The surface that this nanobody came to cover on its target, a DUF1330 domain-containing protein from Xanthomonadaceae, consisted of one side of a helix, a neighboring strand and the loop residues at either end of that strand.

Target sequence: MSAYLIGNVEIHDEHTIDEYRRRALPLVEKFGGKAIVIDATPVYFEGNWIPRNMILLEFPSLSAIRSLLSSPEYAPLAAMRQSSAHTDLVAFGAD

Starting nanobody: QVQLQESGGGLVQAGGSLRLSCAASEHTSRIVALGWFRQAPGKEREFVAAISAYGDNTYYADSVKGRFTISRDNAKRTQYLQMSSLKPEDTAVYYCAAARLRLPLESAGSWDYWGQGTQVTVSS

Backbone model:
Amino acid sequence: MSAYLIGNVEIHDEHTIDEYRRRALPLVEKFGGKAIVIDATPVYFEGNWIPRNMILLEFPSLSAIRSLLSSPEYAPLAAMRQSSAHTDLVAFGAD
Amino acid sequence: QVQLQESGGGLVQAGGSLRLSCAASEHTSRIVALGWFRQAPGKEREFVAAISAYGDNTYYADSVKGRFTISRDNAKRTQYLQMSSLKPEDTAVYYCAAARLRLPLESAGSWDYWGQGTQVTVSS
Repeated sequence: MSAYLIGNVEIHDEHTIDEYRRRALPLVEKFGGKAIVIDATPVYFEGNWIPRNMILLEFPSLSAIRSLLSSPEYAPLAAMRQSSAHTDLVAFGAD
Repeated sequence: QVQLQESGGGLVQAGGSLRLSCAASEHTSRIVALGWFRQAPGKEREFVAAISAYGDNTYYADSVKGRFTISRDNAKRTQYLQMSSLKPEDTAVYYCAAARLRLPLESAGSWDYWGQGTQVTVSS
């Protein structure tokens, strides 16, 4: 079984987010991740949650996600993302 | 909208090589997979190869594994299919493609953007 990292990204600095993606997606792959979809505009069916731009990444485990997010290589990229967008990140799946 | 344009097709003798190129418009940031399909007359479009839009992972149909190599140059917004050891059964129109959602790779219905196709003819 796999684990999934799901993100909602509300972008206010498009240029910086593009640079973030260019640098972050190869790193995702180094940690065993795969981008299933990036920058997806959701279709709303019901409820009050209104995500903006959505990301779905697949990893071999939750541990792989934790390793990426806590890695020294990712820390400056996290700062870049956080300065350019509001993000909500959650994950589920196998350990 | 992503627009894709193939080039590099043509006539080649069996055992020969060709390199196909596929250039994309400026709107490629949402793409997660790049790939190639081919279609011989009277047959269904079949998967040939795919590559991650941002990393190095590659995938090949069994019929081309070891003979074809897919690659990309994101700075040029171009993907390539290097074809070697060509056989007459490789004769087909080759289409480049791009997907915003990568599953399943072998299904043509999973791909969002398509080129117009380039003919590859392998003579015996």

Residues are numbered sequentially along each chain, not by an antibody scheme, and every substitution was in the binder. All structures, and all gains, losses and ties, were computed rather than measured. The starting design, which had no reliably modelled binding position, was the first running best.

## Trial 1

Ser52Asn in CDR2, with Leu101Val and Arg102Tyr in CDR3, was computed to be unfavorable. The variant trimmed one hydrophobic side chain and traded a positive charge for a ring. Neither it nor its parent docked convincingly, so contacts could not explain the loss.

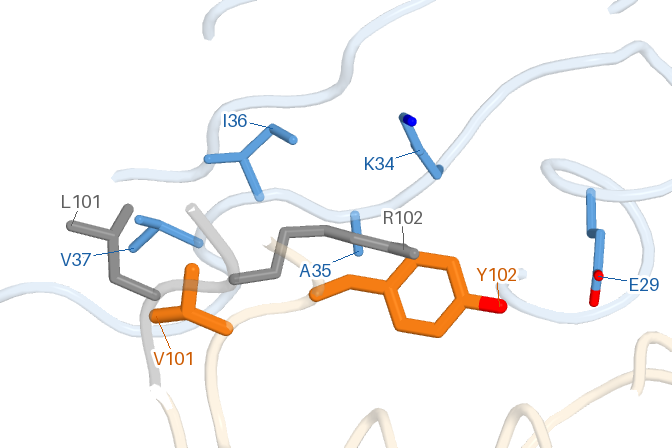
Arg102Tyr and Leu101Val with target Glu29 and Lys34 to Val37, with old side chains in gray, new ones in orange and target residues in blue. Here and below, any dashes link polar atoms that lie close in one sampled model; some don't hold up in repeat predictions, and the text doesn't count them.

## Trial 2

Val32Lys in CDR1, with Gly55Arg and Asn57Tyr in CDR2, came out behind in the prediction. These changes added bulk and two positive charges, but again there was no dependable complex to interpret.

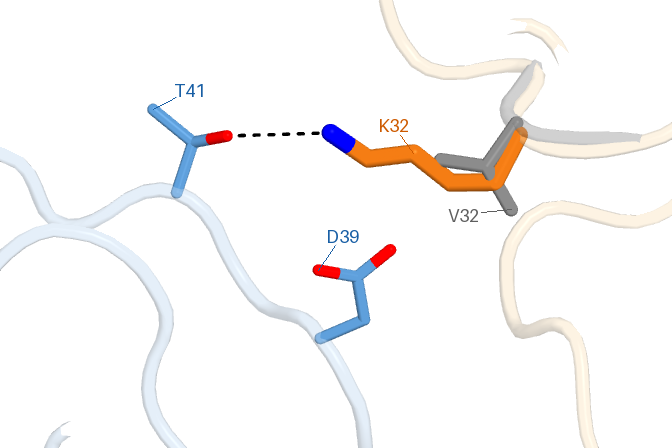
Val32Lys with target Asp39 and Thr41, the old binder superposed on the new pose.

## Trial 3

Asn57Phe, Arg102Trp and Pro104Asp together were predicted to improve binding. A defined interface now appeared. In CDR2, Phe57 lay against the target's Lys34 and made a backbone hydrogen bond to its Glu29. In CDR3, Trp102 rested on target Lys34 and Ile36 and bonded to Ile36 backbone to backbone, while Asp104 made no lasting contact.

Aromatic rings suit the hydrocarbon parts of lysine and isoleucine, though no single substitution could be credited. All three were carried forward.

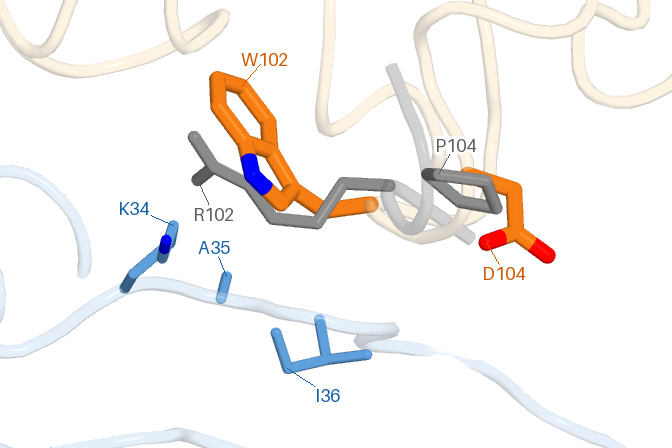
Arg102Trp and Pro104Asp with target Lys34, Ala35 and Ile36.

## Trial 4

Ser29Asp in CDR1 and Tyr54Phe in CDR2 were predicted to be strongly deleterious. Ser29 had grazed the target's Asp18, Arg21 and Ile38, and Tyr54 had leaned on its Arg22 and Leu25. The variant had no reliable placement. A new carboxylate near target Asp18, or the missing tyrosine hydroxyl, could have been responsible.

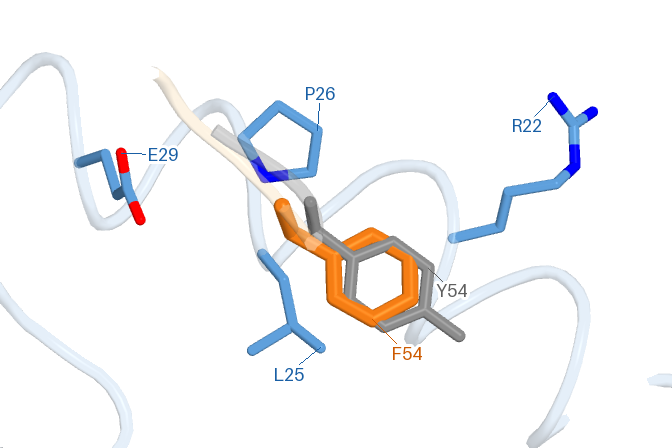
Tyr54Phe superposed on the earlier pose, with target Arg22, Leu25, Pro26 and Glu29.

## Trial 5

Gly55Lys with Trp102Asp was predicted to destabilize the complex severely. Gly55 had just brushed the target's Glu29, whereas Trp102 had covered its Lys34 and Ile36, and the model now lost its defined orientation. A short, charged aspartate was probably a poor replacement for that ring, and lysine may have crowded CDR2.

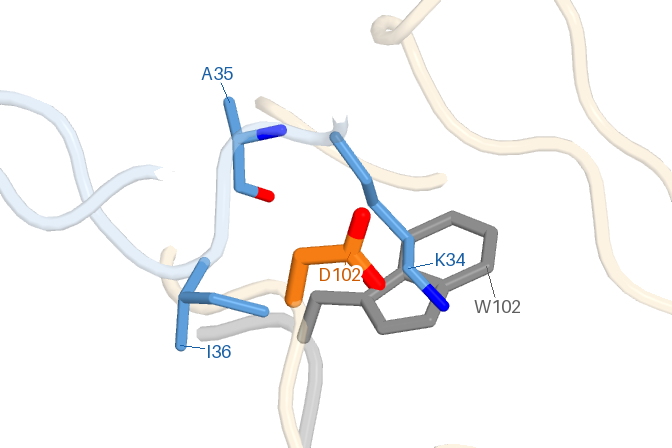
Trp102Asp superposed on the earlier pose, with target Lys34, Ala35 and Ile36.

## Trial 6

Ser29Arg was predicted to be neutral. Where serine had made only glancing contacts, arginine formed salt bridges with the target's Glu14 and Asp18. Exposed ion pairs often barely repay the cost of shedding water and ordering a long side chain, which may explain the tie. The running best kept serine.

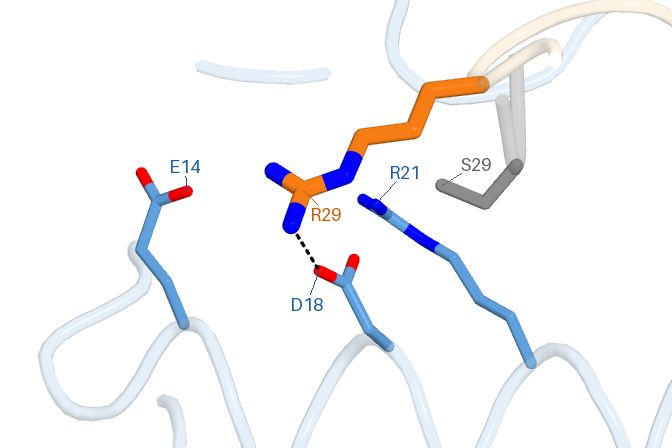
Ser29Arg with target Glu14, Asp18 and Arg21.

## Trial 7

Arg30His in CDR1, with Ser52Arg and Asp56Asn in CDR2, came out far behind in the prediction. Arg30 had formed a salt bridge with the target's Asp39, while Ser52 and the Asp56 backbone had hydrogen-bonded to its Glu29. No credible docking remained. Arginine may have been too large for the serine's place, but the three effects could not be separated.

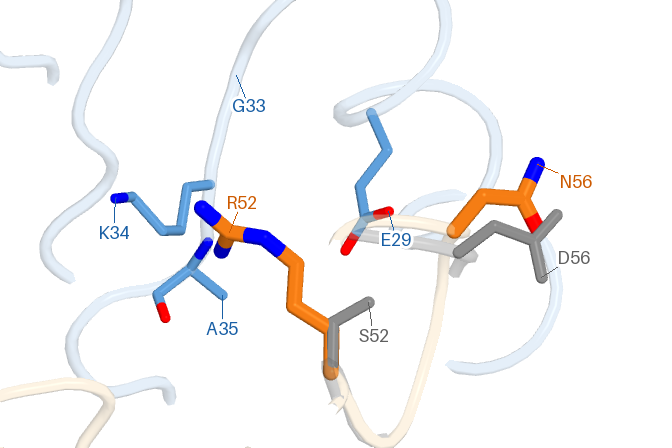
Ser52Arg and Asp56Asn superposed on the earlier pose, with target Glu29, Gly33, Lys34 and Ala35.

## Trial 8

Arg30Thr with Arg100His in CDR3 was computed to be favorable. Thr30 gave up the salt bridge but sat against the target's Ile38 as well as Asp39. His100, like the arginine before it, only skimmed target Ile36 and Val37. Elsewhere, Ser29 settled against target Asp18, and Phe57 exchanged its hydrogen bond for packing on target Glu29 and Gly33.

The salt bridge was thus dispensable, and a compact threonine may have allowed a closer fit. The pair entered the running best with the credit shared.

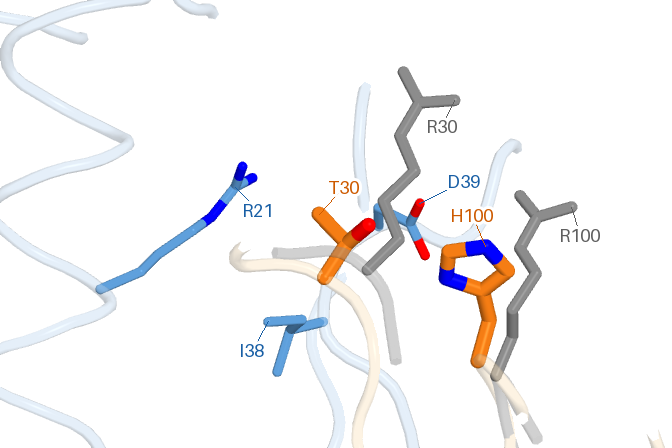
Arg30Thr and Arg100His with target Arg21, Ile38 and Asp39.

## Trial 9

Val32Phe was predicted to impair binding sharply. Valine had nestled against the target's Ala35 and Ile38, and with phenylalanine the binder found no settled position. Both side chains are hydrophobic, so the likely problem was lack of room for the ring.

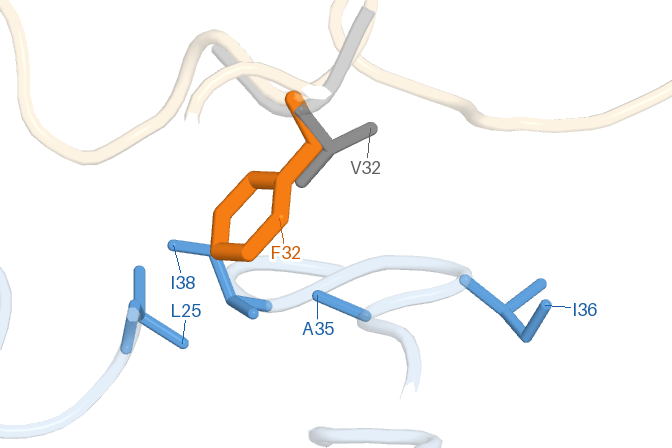
Val32Phe superposed on the earlier pose, with target Leu25, Ala35, Ile36 and Ile38.

## Trial 10

Gly55Phe was computed to be highly unfavorable. Glycine had made only slight contact with the target's Glu29, yet replacing it left the docking uncertain. This part of CDR2 probably needed either the empty space or a backbone conformation that glycine adopts most easily.

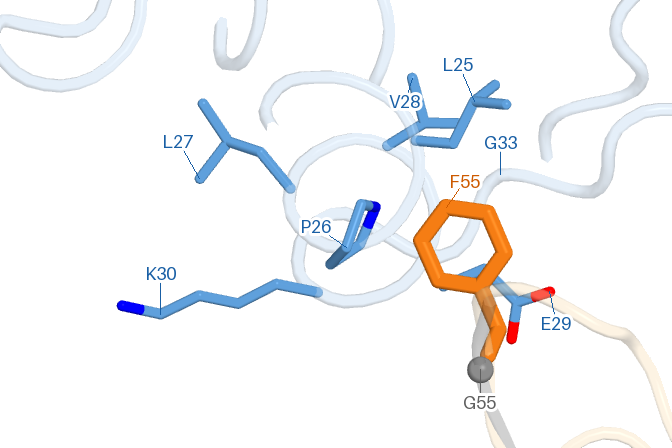
Gly55Phe superposed on the earlier pose, with target Leu25 to Lys30 and Gly33.

## Trial 11

Asp56Gln came out far ahead in the prediction. Glutamine kept the backbone hydrogen bond to the target's Glu29 and also packed against that residue. The binder's Ala53 and Tyr54 gained backbone hydrogen bonds to the same glutamate, and Thr30 reached target Arg21. Ser29 lost its packing on target Asp18, as did Phe57 on Glu29.

Removing a negative charge beside the target's carboxylate plausibly let CDR2 close around it. Gln56 was carried forward.

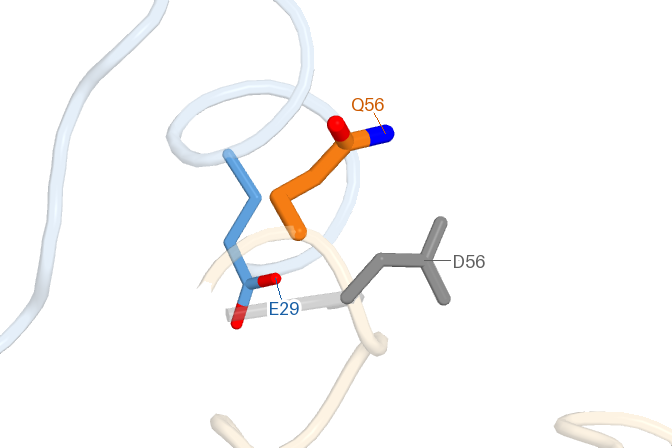
Asp56Gln with target Glu29.

## Trial 12

Val32Ile with Ser52Ile was predicted to be markedly deleterious, and the variant could not be placed reliably. The first substitution added a carbon where valine had met the target's Ala35 and Ile38. The second removed the hydroxyl available to bond with its Glu29. Either might have spoiled a close fit.

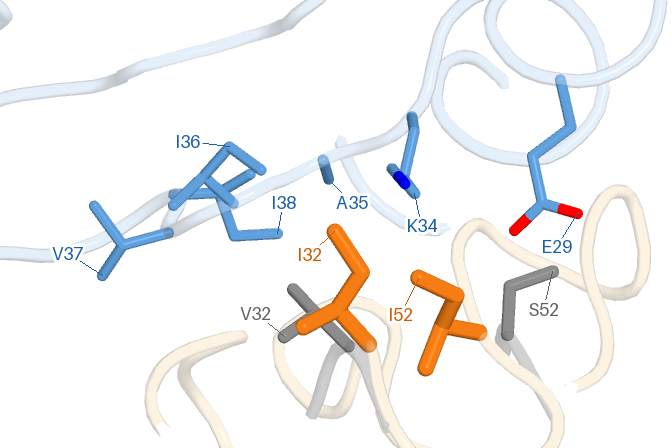
Val32Ile and Ser52Ile superposed on the earlier pose, with target Glu29 and Lys34 to Ile38.

## Trial 13

Thr30Leu with Leu101Phe was predicted to destabilize the complex. Leu30 touched the same target residues as threonine, Arg21, Ile38 and Asp39. Phe101 kept target Val37 but lost Ile36, and the binder's Ser29 slipped off target Arg21. The larger side chains apparently fitted less well and brought no new partners.

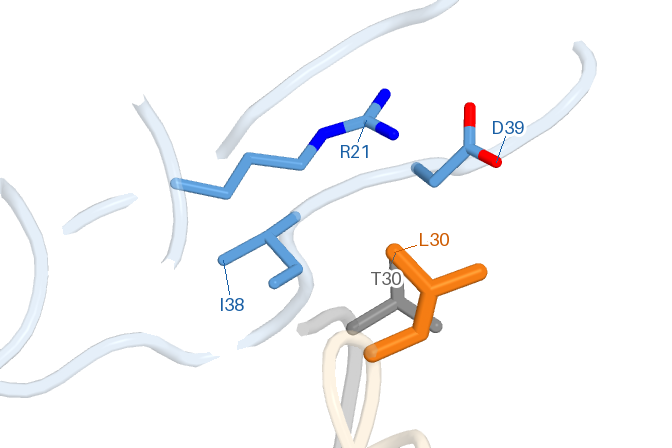
Thr30Leu with target Arg21, Ile38 and Asp39.

## Trial 14

Ala53Asn in CDR2 was predicted to impair binding greatly. The alanine backbone had bonded to the target's Glu29, but asparagine held no steady contact. The binder shifted, with Thr30 leaving target Arg21 and Leu103 leaving target Ile36. A larger, polar side chain here seemed to disturb the seating of all three loops.

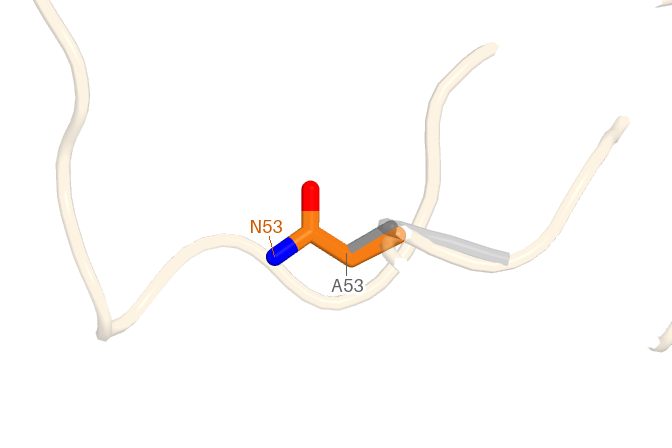
Ala53Asn, with the old binder superposed on the new pose and no target residue near enough to draw.

## Trial 15

Tyr54Arg was computed to be strongly unfavorable. Tyrosine had lain across Leu25, Pro26 and Glu29 of the target helix, with its backbone bonded to Glu29. Despite that nearby acid, arginine yielded no convincing complex, presumably because a flexible, charged chain could not replace the ring on leucine and proline.

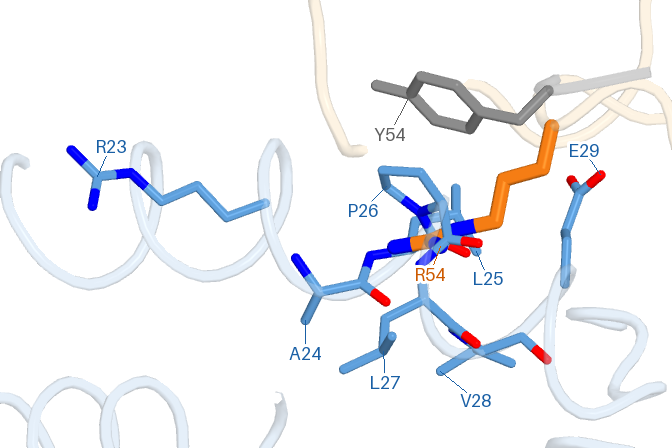
Tyr54Arg superposed on the earlier pose, with target Arg23 to Glu29.

## Trial 16

Val32Asp with Phe57Leu came out well behind in the prediction, with no dependable docking. Aspartate put a charge where valine had met the target's nonpolar Ala35 and Ile38. Leucine replaced a flat ring that had covered target Gly32, Gly33 and Lys34. Both were plausible causes.

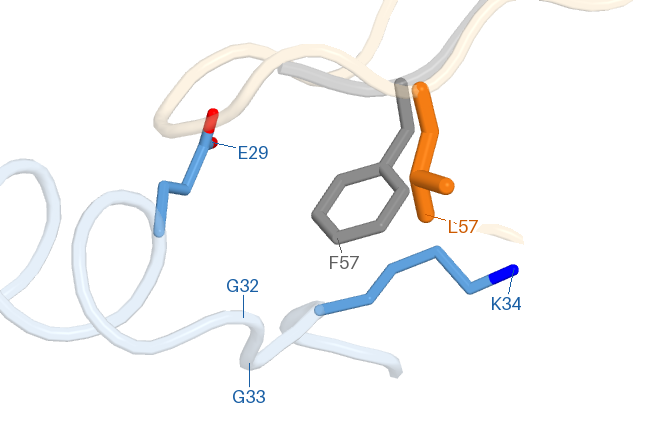
Phe57Leu superposed on the earlier pose, with target Glu29, Gly32, Gly33 and Lys34.

## Trial 17

Ser52Ile alone was predicted to be severely deleterious. Serine had hydrogen-bonded to the target's Glu29, and isoleucine, bulkier and without a hydroxyl, left the binding position unresolved. This substitution was therefore enough to account for trial 12, leaving the effect of Val32Ile unknown.

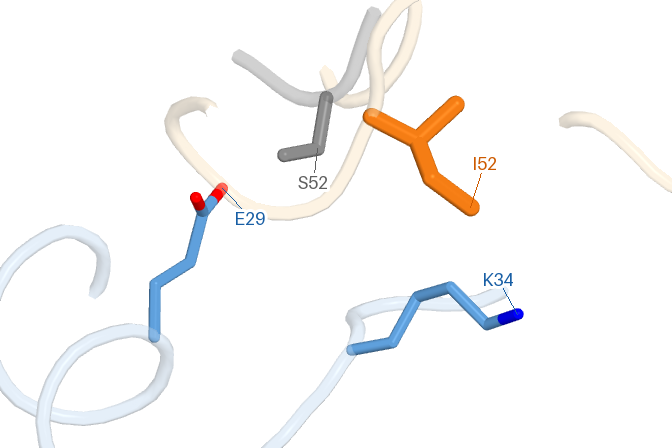
Ser52Ile superposed on the earlier pose, with target Glu29 and Lys34.

## Trial 18

Phe57Asn with Trp102Arg, restoring two starting residues, was predicted to destabilize the complex greatly. Asn57 only grazed the target's Glu29, abandoning its Gly32, Gly33 and Lys34. Arg102 kept tryptophan's contacts and added a salt bridge to Glu29, while Ser29 gained packing on target Asp18 and a hydrogen bond to target Arg21.

However, the binder's Ala53, Tyr54 and Gly55 all lost their backbone bonds to Glu29. Arginine may have competed for the glutamate, or CDR2 may have needed the phenylalanine's support.

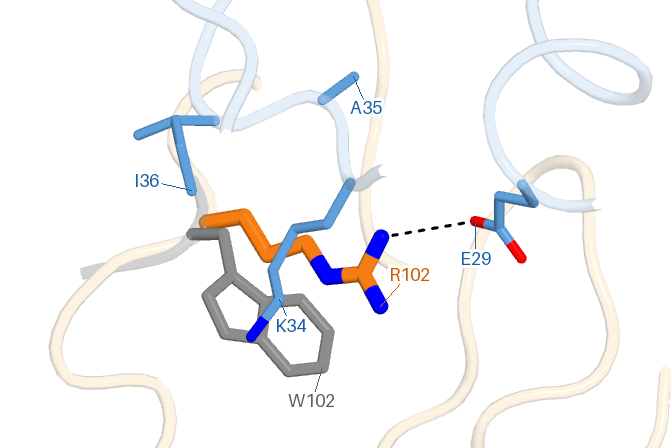
Trp102Arg with target Glu29, Lys34, Ala35 and Ile36.

## The overall best

The design from trial 11 was the overall best, far ahead of the start in the prediction and with a confidently modelled interface. It carried Arg30Thr, Asp56Gln, Asn57Phe, Arg100His, Arg102Trp and Pro104Asp.

Final sequence: QVQLQESGGGLVQAGGSLRLSCAASEHTSTIVALGWFRQAPGKEREFVAAISAYGQFTYYADSVKGRFTISRDNAKRTQYLQMSSLKPEDTAVYYCAAAHLWLDLESAGSWDYWGQGTQVTVSS

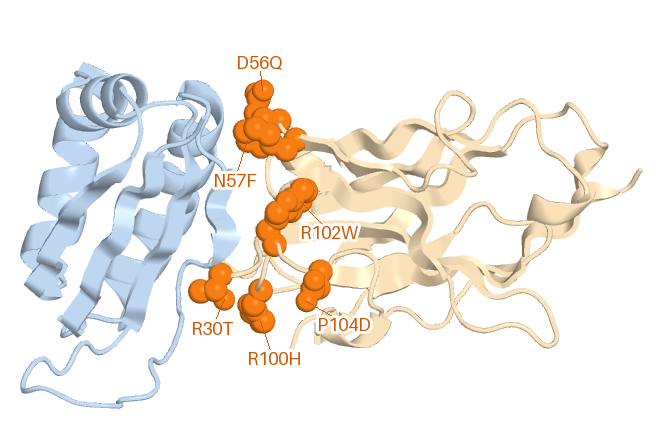
The final complex, with the target in pale blue, the binder in pale orange and side chains that differ from the start as orange spheres.

## What this target wanted

The predictions favored a CDR2 wrapped around the target's Glu29, with hydrogen bonds from Ser52 and the backbone of residues 53 to 56. That arrangement did best with a small hydroxyl side chain at 52, alanine at 53, glycine at 55 and neutral glutamine in place of aspartate at 56. On either side, Tyr54 covered target Leu25 and Pro26, and Phe57 covered target Gly32 to Lys34.

Along the target strand, the models favored compact Val32 against Ala35 and Ile38, and Trp102 against Lys34 and Ile36, with a backbone pairing to Ile36. The binder's Leu101 and Leu103 added hydrophobic contact there. Thr30 spanned target Arg21, Ile38 and Asp39, while His27 and Ser29 met the target helix, although the preferences at 30, 57, 101 and 102 rested on combined substitutions.

The predictions argued against extra bulk at binder positions 32, 52, 53 and 55, and against replacing the aromatic rings with charged side chains. Neither variant that added salt bridges came out ahead, so close shape fit and the hydrogen bonds around target Glu29 appeared to matter more than additional charge pairs.